Student: The target is a DUF2250 domain-containing protein from Thermoprotei.

Target sequence: MNFNYFRDLLKTLKNKEITSEDEKKVVLYFIKNISVGEILALRELEILGVKNPTRTIRSLILKGVLEKGEGCYNLAKDIREELFRLKHRGVIRI

Starting minibinder sequence: MVEVEEIEPSDVGYDEAFKFLLQILQYSKDDIIIVLPDEEDNVRYEYRLKDGKWYRYRSPLEN

The predicted pose of the binder on its target:
């Protein structure tokens, strides 16, 4: 099946109810960067046009898309493990 | 023979979750490539993001 490679990632993202433009931009940022220090993440997200990055990150943590680490933010483990499998298999190149 | 078509995420007619992924990735300023072989139709699809636009490449599935 064509979509079996993506099934778990797509199901996880769809179920998280990511709806706003700012949320999508933040999700993309962490898909590319995975784990980023808190101060740097907030600064870079403002540069990318996210209007309230602290609020947006908090919303995505509540939705299970991001995780708060010690002084940093991370893409949630279930999402990053699937993303790593896709990158390793050559299915996605970001 | 490779067929290439510019598309919108809404034009992808078979999976709402895949449309959603393309919509998220569309904010990228970098190029993105997604490779989706389809063994039932013997076709290889590639979705490439370039300059904020999605292009679908369709070629025979061979090795």
């Amino acid at each position: 099946m064509n979509f079996n490679y993506f099934r778990d990632l797509l199901k996880t993202l769809k179920n998280k109810e990511i709806t706003s433009e700012d949320e999508k931009k933040v999700v993309l940022y962490f898909i590319k960067n995975i784990s980023v220090g808190e101060i740097l993440a907030l600064r870079e997200l403002e540069i990318l046009g996210v209007k309230n990055p602290t609020r947006t990150i908090r919303s995505l943590i509540l939705k299970g898309v991001l995780e708060k680490g010690e002084g940093c933010y991370n893409l949630a483990k279930d999402i990053r493990e699937e993303l790593f499998r896709l990158k390793h298999r050559g299915v996605i190149r970001i | 023979m490779v067929e290439v078509e510019e598309i919108e995420p809404s034009d992808v007619g078979y999976d709402e979750a895949f449309k959603f992924l393309l919509q998220i990735l569309q904010y990228s300023k970098d190029d993105i490539i997604i490779v989706l072989p389809d063994e039932e139709d013997n076709v290889r699809y590639e979705y490439r993001l370039k300059d904020g636009k999605w292009y679908r490449y369709r070629s025979p599935l061979e090795n």

Tutor: All structures and binding outcomes here are computed predictions, not measurements.

Student: The first mutant puts alanine in place of binder Leu25, which grazes target Leu28, Ile92 and Ile94, and glutamate in place of Asp38, which grazes target Asn2. Is the predicted effect on affinity positive, negative, or null?

Tutor: Strongly negative, so the starting sequence remains the working design. No reliable bound structure emerges, and such light contacts do not explain the loss.

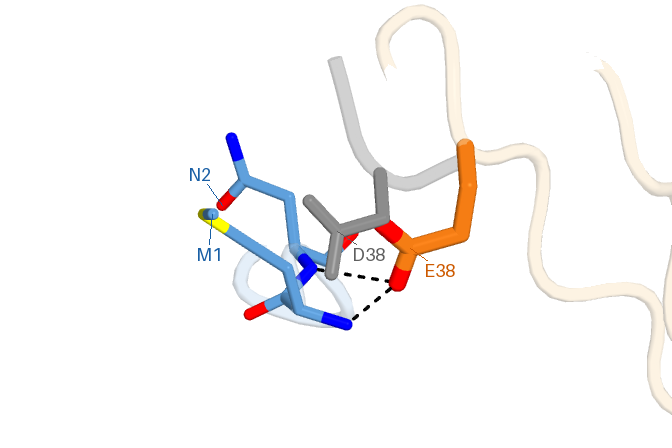
Glutamate in place of binder Asp38 near target Met1 and Asn2, with the old side chain gray, the new orange and target residues blue. These views use one predicted model apiece and draw its polar contacts as dashes; the text goes by what most predictions agree on, which may be fewer bonds.

Student: Binder Leu21 rests against target Phe6 and Leu10, and binder Asp30 forms a salt bridge with target Lys32. True or false: phenylalanine in place of Leu21 with leucine in place of Asp30 is predicted to favor binding.

Tutor: False; it is expected to disfavor binding and is dropped. The binder's placement becomes uncertain. The ring may crowd its site, and leucine cannot pair with a charge.

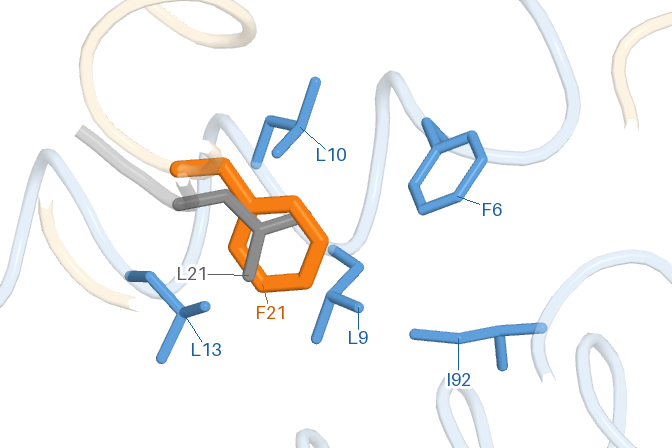
Phenylalanine in place of binder Leu21, among target Phe6, Leu10 and Leu13.

Student: Binder Phe18 contacts target Phe3 and Leu10, while binder Val35 shares a backbone hydrogen bond with target Val91. What consequence is predicted for arginine in place of both Phe18 and Val35?

Tutor: Modelled binding becomes much weaker, and neither edit stays. There is no dependable complex to inspect, but burying a charge among hydrophobic residues is probably costly.

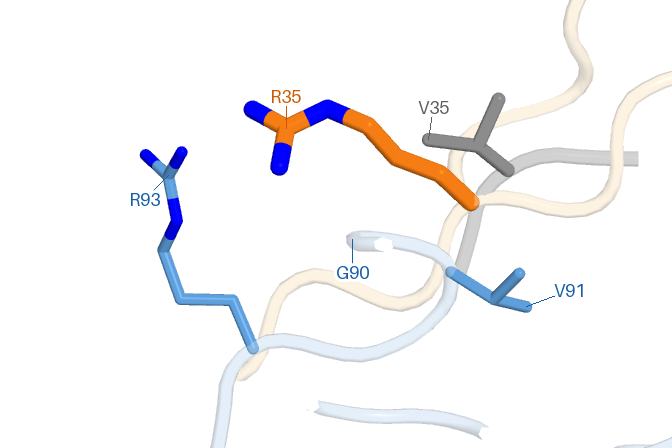
Arginine in place of binder Val35, beside target Gly90, Val91 and Arg93.

Student: Next come valine in place of Ala17, which touches target Leu10 and Lys14, and threonine in place of Ile32, which touches target Ile94. Does predicted affinity rise, fall or hold?

Tutor: It falls sharply, so the working design stands. No convincing docking remains. Branched valine may fit the binder's helix poorly, or threonine may weaken a hydrophobic contact.

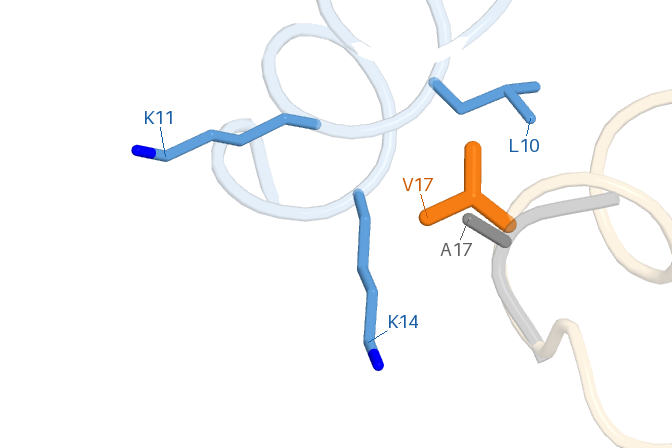
Valine in place of binder Ala17, overlaid on the earlier pose near target Leu10, Lys11 and Lys14.

Student: Take glycine in place of Ala17, phenylalanine in place of Tyr27 and isoleucine in place of Val35. The tyrosine lies against target Glu21, Lys24 and Lys25. True or false: predicted binding improves.

Tutor: False; it is about the same, and the edits are not kept. Phenylalanine retains those neighbors, suggesting the hydroxyl is dispensable. Isoleucine preserves the backbone bond to target Val91, while glycine only brushes target Leu10.

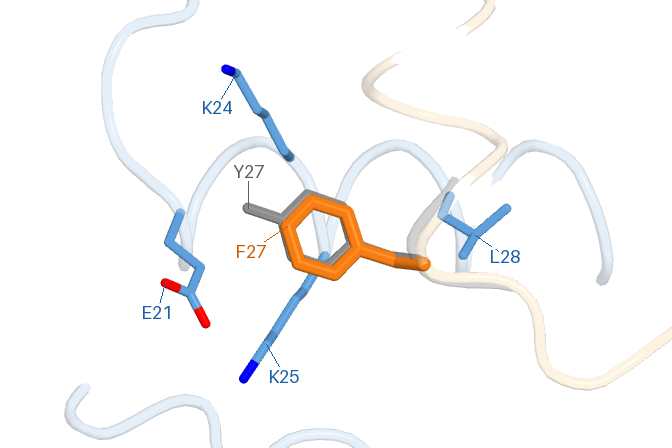
Phenylalanine in place of binder Tyr27, beside target Glu21, Lys24, Lys25 and Leu28.

Student: Binder loop residues Tyr14 and Asp15 touch target Phe3, and binder Ser28 meets target Leu28 and hydrogen-bonds to target Lys32. What is expected from phenylalanine in place of Tyr14, serine in place of Asp15 and glutamate in place of Ser28?

Tutor: Much weaker predicted binding, so the mutant is set aside. Its bound arrangement is unclear. Glutamate may be too long for serine's spot, though any of the edits could be responsible.

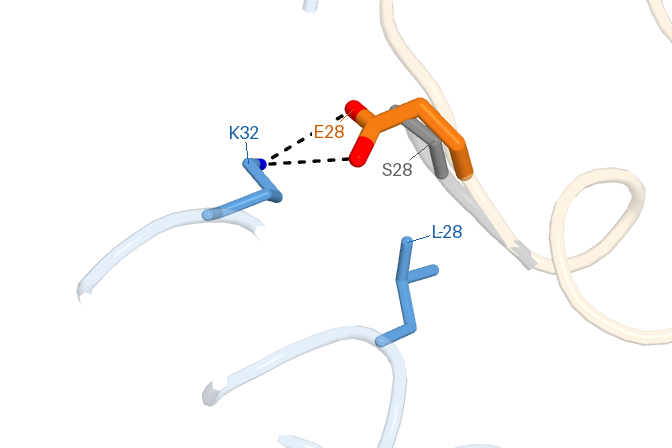
Glutamate in place of binder Ser28, near target Leu28 and Lys32.

Student: Now glycine in place of Ala17 comes with proline in place of Asp31, which skims target Arg93, and phenylalanine in place of Tyr47, which has no consistent target contact. Is the computed effect positive, negative, or null?

Tutor: Positive, and this becomes the working design. Binder Phe47 reaches target Met1, and binder Phe18 gains target Phe6. The glycine and proline only graze target Leu10 and Arg93, respectively. Added hydrophobic packing or a stiffer loop may help, but no edit is isolated.

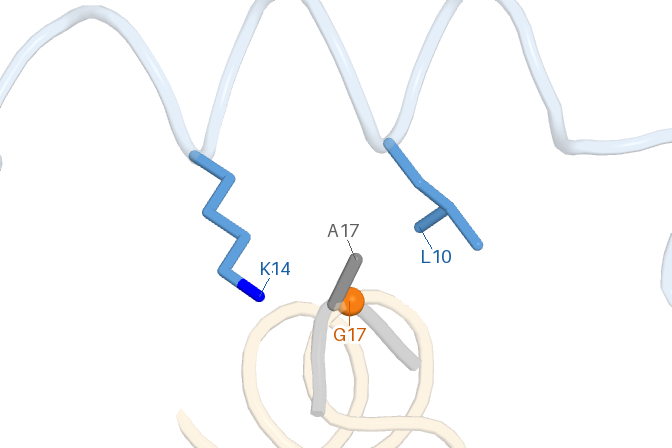
Glycine in place of binder Ala17, near target Leu10 and Lys14.

Student: Consider lysine in place of Asp15, glutamine in place of Tyr27 and aspartate in place of Ile34, a strand residue set against target Phe6 and Ile92. True or false: these favor modelled binding.

Tutor: False; they strongly disfavor it and are discarded. The binder has no trustworthy placement. Aspartate facing hydrophobic side chains is a plausible cause, though losing the tyrosine ring may also matter.

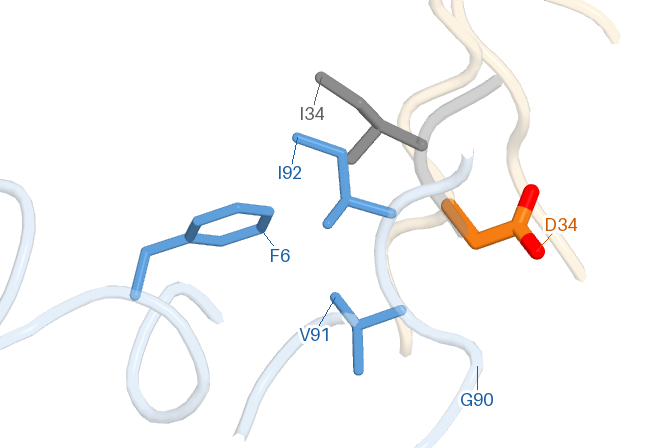
Aspartate in place of binder Ile34, overlaid on the earlier pose near target Phe6, Val91 and Ile92.

Student: Binder Ile33 both leans on target Arg93 and bonds to its backbone. What follows from threonine in place of Ile33, phenylalanine in place of Tyr27 and isoleucine in place of Val35?

Tutor: Predicted binding is essentially unchanged, so the working design stays. The strand's backbone bonds survive, probably because they need no particular side chain. Threonine loses the packing against target Arg93, binder Phe20 gains target Lys24, and binder Phe18 loses target Phe6.

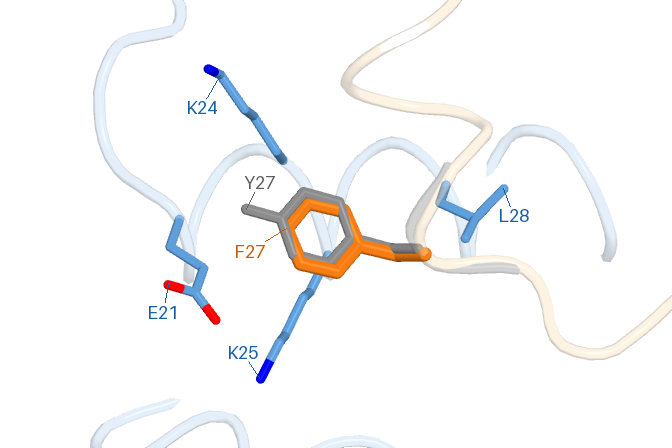
Phenylalanine in place of binder Tyr27, with target Glu21, Lys24, Lys25 and Leu28.

Student: How about tyrosine in place of Leu25, lightly touching target Leu28, Ile92 and Ile94, and serine in place of Ile32, against target Ile94? Is the predicted effect positive, negative, or null?

Tutor: Negative by a wide margin, and neither is retained. No credible complex forms in the prediction. Both mutants with a polar residue at binder position 32 fare badly, hinting that target Ile94 needs a hydrophobic partner, but each carries another edit.

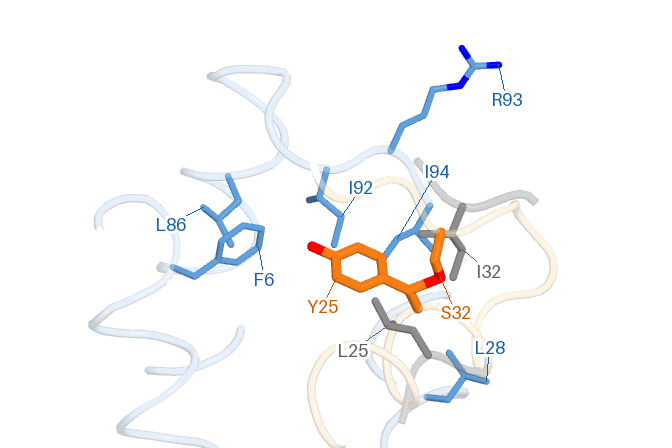
Tyrosine in place of binder Leu25 and serine in place of Ile32, overlaid on the earlier pose near target Leu28, Ile92 and Ile94.

Student: Binder Ile33, Pro37 and Tyr45 contact target Arg93, Tyr5 and Met1, respectively. True or false: leucine in place of Ile33, alanine in place of Pro37 and serine in place of Tyr45 should improve predicted binding.

Tutor: False; it becomes far weaker, and the working design is unchanged. The docking is unresolved. Removing proline's rigidity and tyrosine's bulk may loosen the strands facing the target's amino terminus.

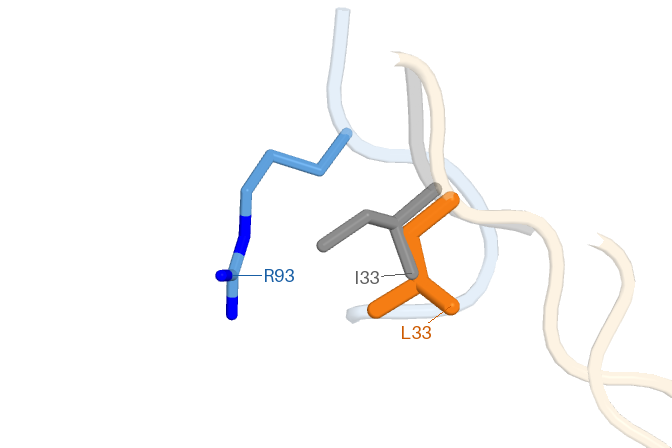
Leucine in place of binder Ile33, beside target Arg93.

Student: Binder Leu36 nestles against target Met1, Phe3 and Phe6. What consequence does isoleucine in place of Leu36 have, alongside threonine in place of Ile33 and isoleucine in place of Val35?

Tutor: Predicted binding becomes stronger, and all three join the working design. Binder Ile36 keeps the same partners, Ile35 adds packing against target Val91, and the backbone bonds persist. Binder Tyr14 gains target Met1 and Phe3, while binder Phe18 loses target Phe6. The edits at 33 and 35 appear in an earlier neutral mutant, which points tentatively to Ile36, whose branched shape suits a strand.

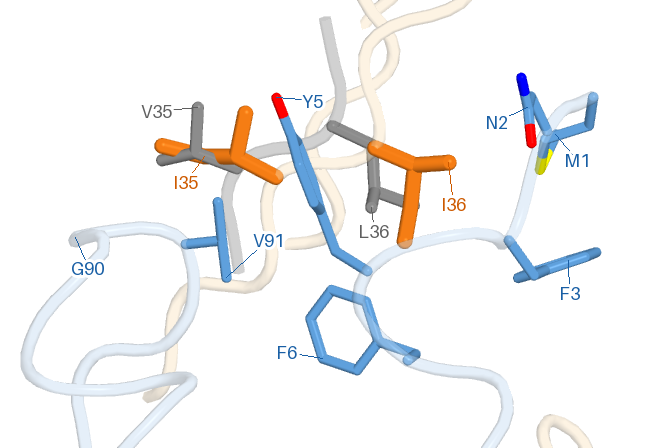
Isoleucine in place of binder Leu36 and Val35, near target Met1, Phe3, Phe6 and Val91.

Student: Next are threonine in place of Glu5, which has no regular target partner, and leucine in place of Phe20, which touches target Leu13. Is the effect on computed affinity positive, negative, or null?

Tutor: Strongly positive, and both are carried forward. Binder Leu20 contacts target Leu13 and Ile18, while the threonine still makes no steady contact. Binder Gln23 gains target Lys24, and binder Pro37 trades target Tyr5 for packing and a backbone hydrogen bond with target Asn4. Binder Asp38 loses a bond to target Met1. The smaller leucine may seat the helix better, though threonine could contribute indirectly.

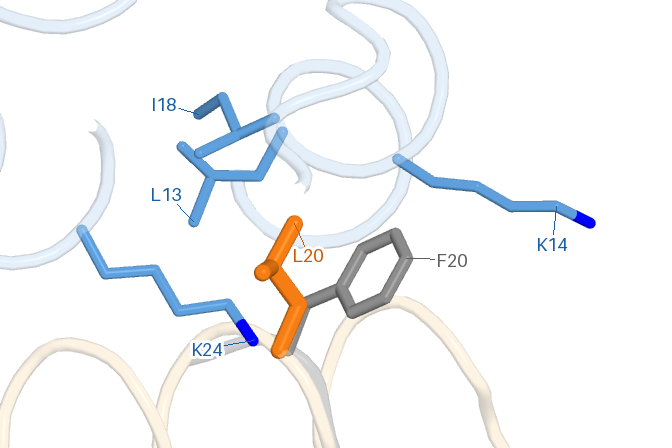
Leucine in place of binder Phe20, among target Leu13, Lys14, Ile18 and Lys24.

Student: Binder Ile24 sits against target Lys24, Val27 and Leu28. True or false: glycine in place of Ile24, with phenylalanine in place of Tyr27, is expected to favor binding.

Tutor: False; predicted binding is far weaker, so both are dropped. No clear binding position remains. Since the phenylalanine is tolerated elsewhere, glycine is the likelier cause, removing a hydrophobic anchor and perhaps destabilizing the helix.

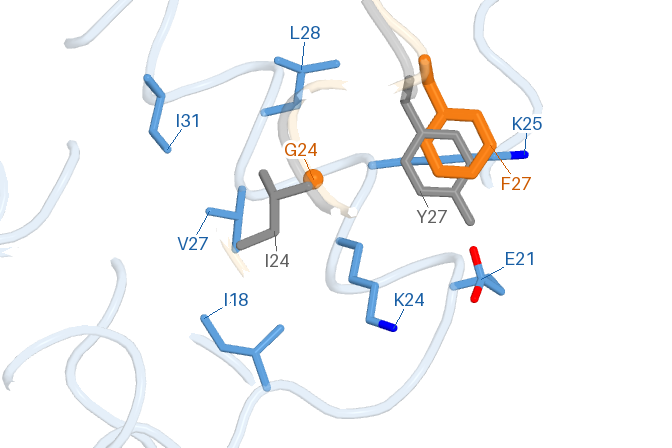
Glycine in place of binder Ile24 and phenylalanine in place of Tyr27, near target Glu21, Lys24, Val27 and Leu28.

Student: Binder Tyr14 and Tyr45 both touch target Met1, with the former also on target Phe3. What happens with isoleucine in place of Tyr14, isoleucine in place of the salt-bridging Asp30 and leucine in place of Tyr45?

Tutor: Modelled binding weakens, and the working design stands. Binder Ile14 loses steady contact, Ile30 touches target Lys32 without pairing charges, and binder Leu45 still reaches target Met1. Binder Pro37 also loses its packing against target Asn4. The missing ring at 14 and the lost salt bridge are both plausible causes.

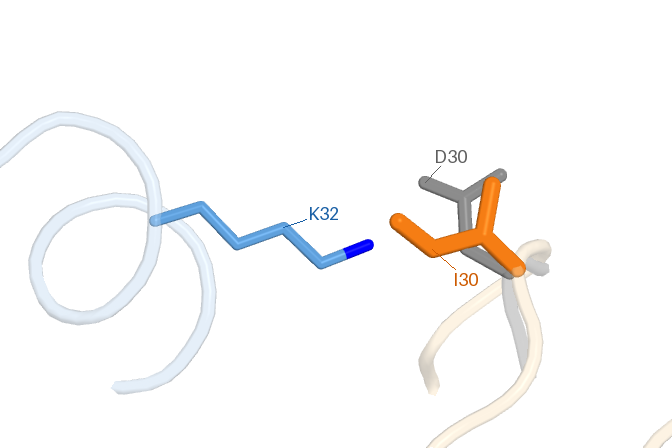
Isoleucine in place of binder Asp30, beside target Lys32.

Student: Binder Tyr14 and Phe18 share target Phe3, and binder Leu25 skims target Leu28, Ile31 and Ile94. With glutamate in place of Tyr14 and isoleucine in place of both Phe18 and Leu25, does predicted affinity rise, fall or hold?

Tutor: It falls steeply, and nothing is kept. Binder Glu14 has no stable partner, although Ile18 still meets target Phe3 and Leu10, and binder Ile25 grazes target Leu28. Binder Asp15, Ser28 and Ile36 lose packing against target Phe3, Leu28 and Phe6, respectively. New contacts from binder Val12 to target Phe3 and binder Pro37 to target Tyr5 apparently cannot compensate.

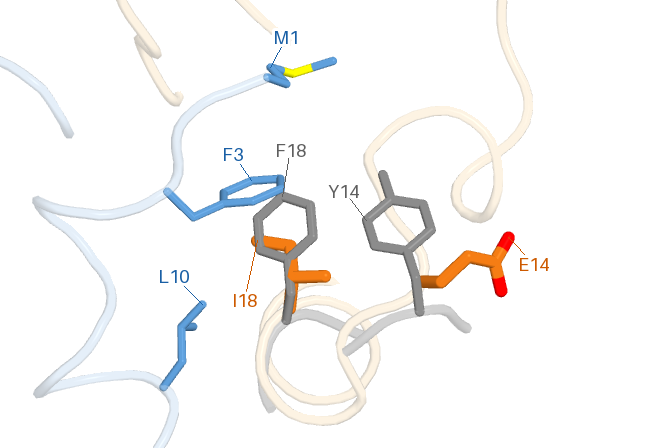
Isoleucine in place of binder Phe18 and glutamate in place of Tyr14, near target Met1, Phe3 and Leu10.

Student: Take tyrosine in place of Phe18, on target Phe3 and Leu10, and lysine in place of Leu21, now on target Leu10 and Leu13. True or false: computed binding benefits.

Tutor: False; it suffers greatly, and the mutant is discarded. The complex cannot be placed reliably. Both edits bring polar groups to a hydrophobic patch, where shedding their water is probably expensive.

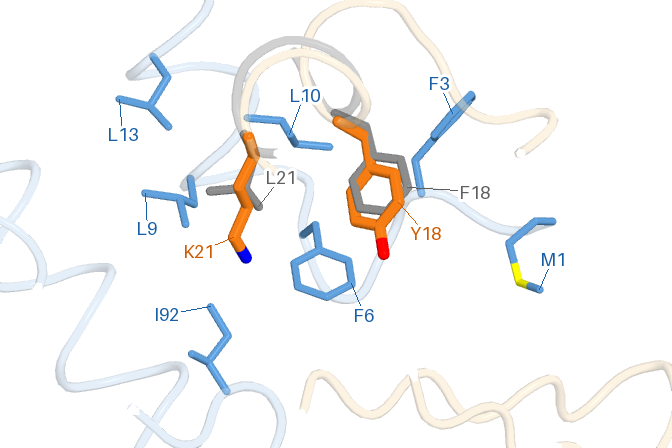
Lysine in place of binder Leu21 and tyrosine in place of Phe18, among target Phe3, Phe6, Leu10 and Leu13.

Student: Binder Ile24 and Tyr27 lie along the target helix bearing Glu21 and Lys24. What consequence do valine in place of Ile24 and histidine in place of Tyr27 have?

Tutor: Practically none for predicted binding, so the working design stays. Valine keeps target Lys24, Val27 and Leu28. Histidine hydrogen-bonds to target Glu21 and rests against target Lys24 and Lys25. A branched hydrophobic residue and a ring seem sufficient here.

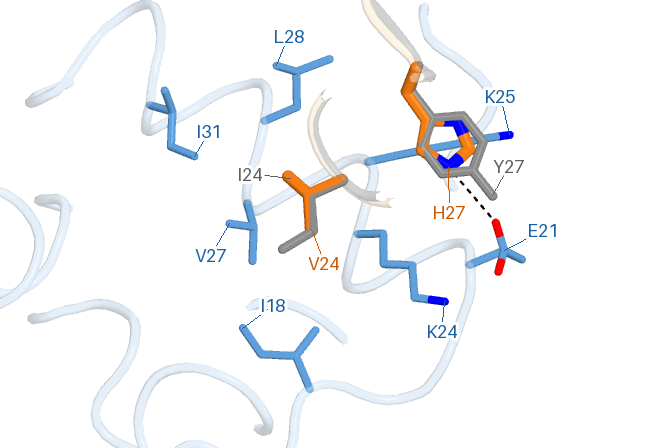
Valine in place of binder Ile24 and histidine in place of Tyr27, near target Glu21, Lys24, Lys25 and Val27.

Student: Which design comes out best overall?

Tutor: The one carrying Thr5, Gly17, Leu20, Pro31, Thr33, Ile35, Ile36 and Phe47. Its interface is confidently modelled, and its predicted binding is far better than the starting design's.

Final sequence: MVEVTEIEPSDVGYDEGFKLLLQILQYSKDPITIIIPDEEDNVRYEFRLKDGKWYRYRSPLEN

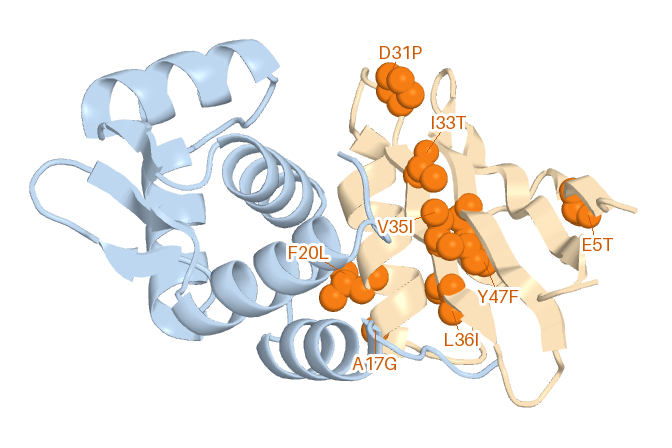
The final complex, with the target pale blue, the binder pale orange and side chains that differ from the start as orange spheres.

Student: So what does this target want from a binder?

Tutor: The predictions favor a hydrophobic helix face: binder Phe18, Leu20 and Leu21 covering target Phe3, Leu10, Leu13 and Ile18, then isoleucine or valine at binder position 24 and an aromatic ring at 27.

They also favor a strand whose positions 33 and 35 make backbone bonds to target Arg93 and Val91, with isoleucines at binder positions 32, 34 and 36 covering target Ile94, Ile92, Phe6 and Phe3. Around the edges, they support binder Tyr14, Tyr45 and Phe47 near target Met1, and binder Ser28 and Asp30 as polar partners for target Lys32.

They argue against charged or polar side chains at binder positions 18, 21, 32 and 34, glycine at 24, and replacing Tyr14, Leu25 or Asp30. Because every mutant combines edits, these preferences for single positions remain inferences.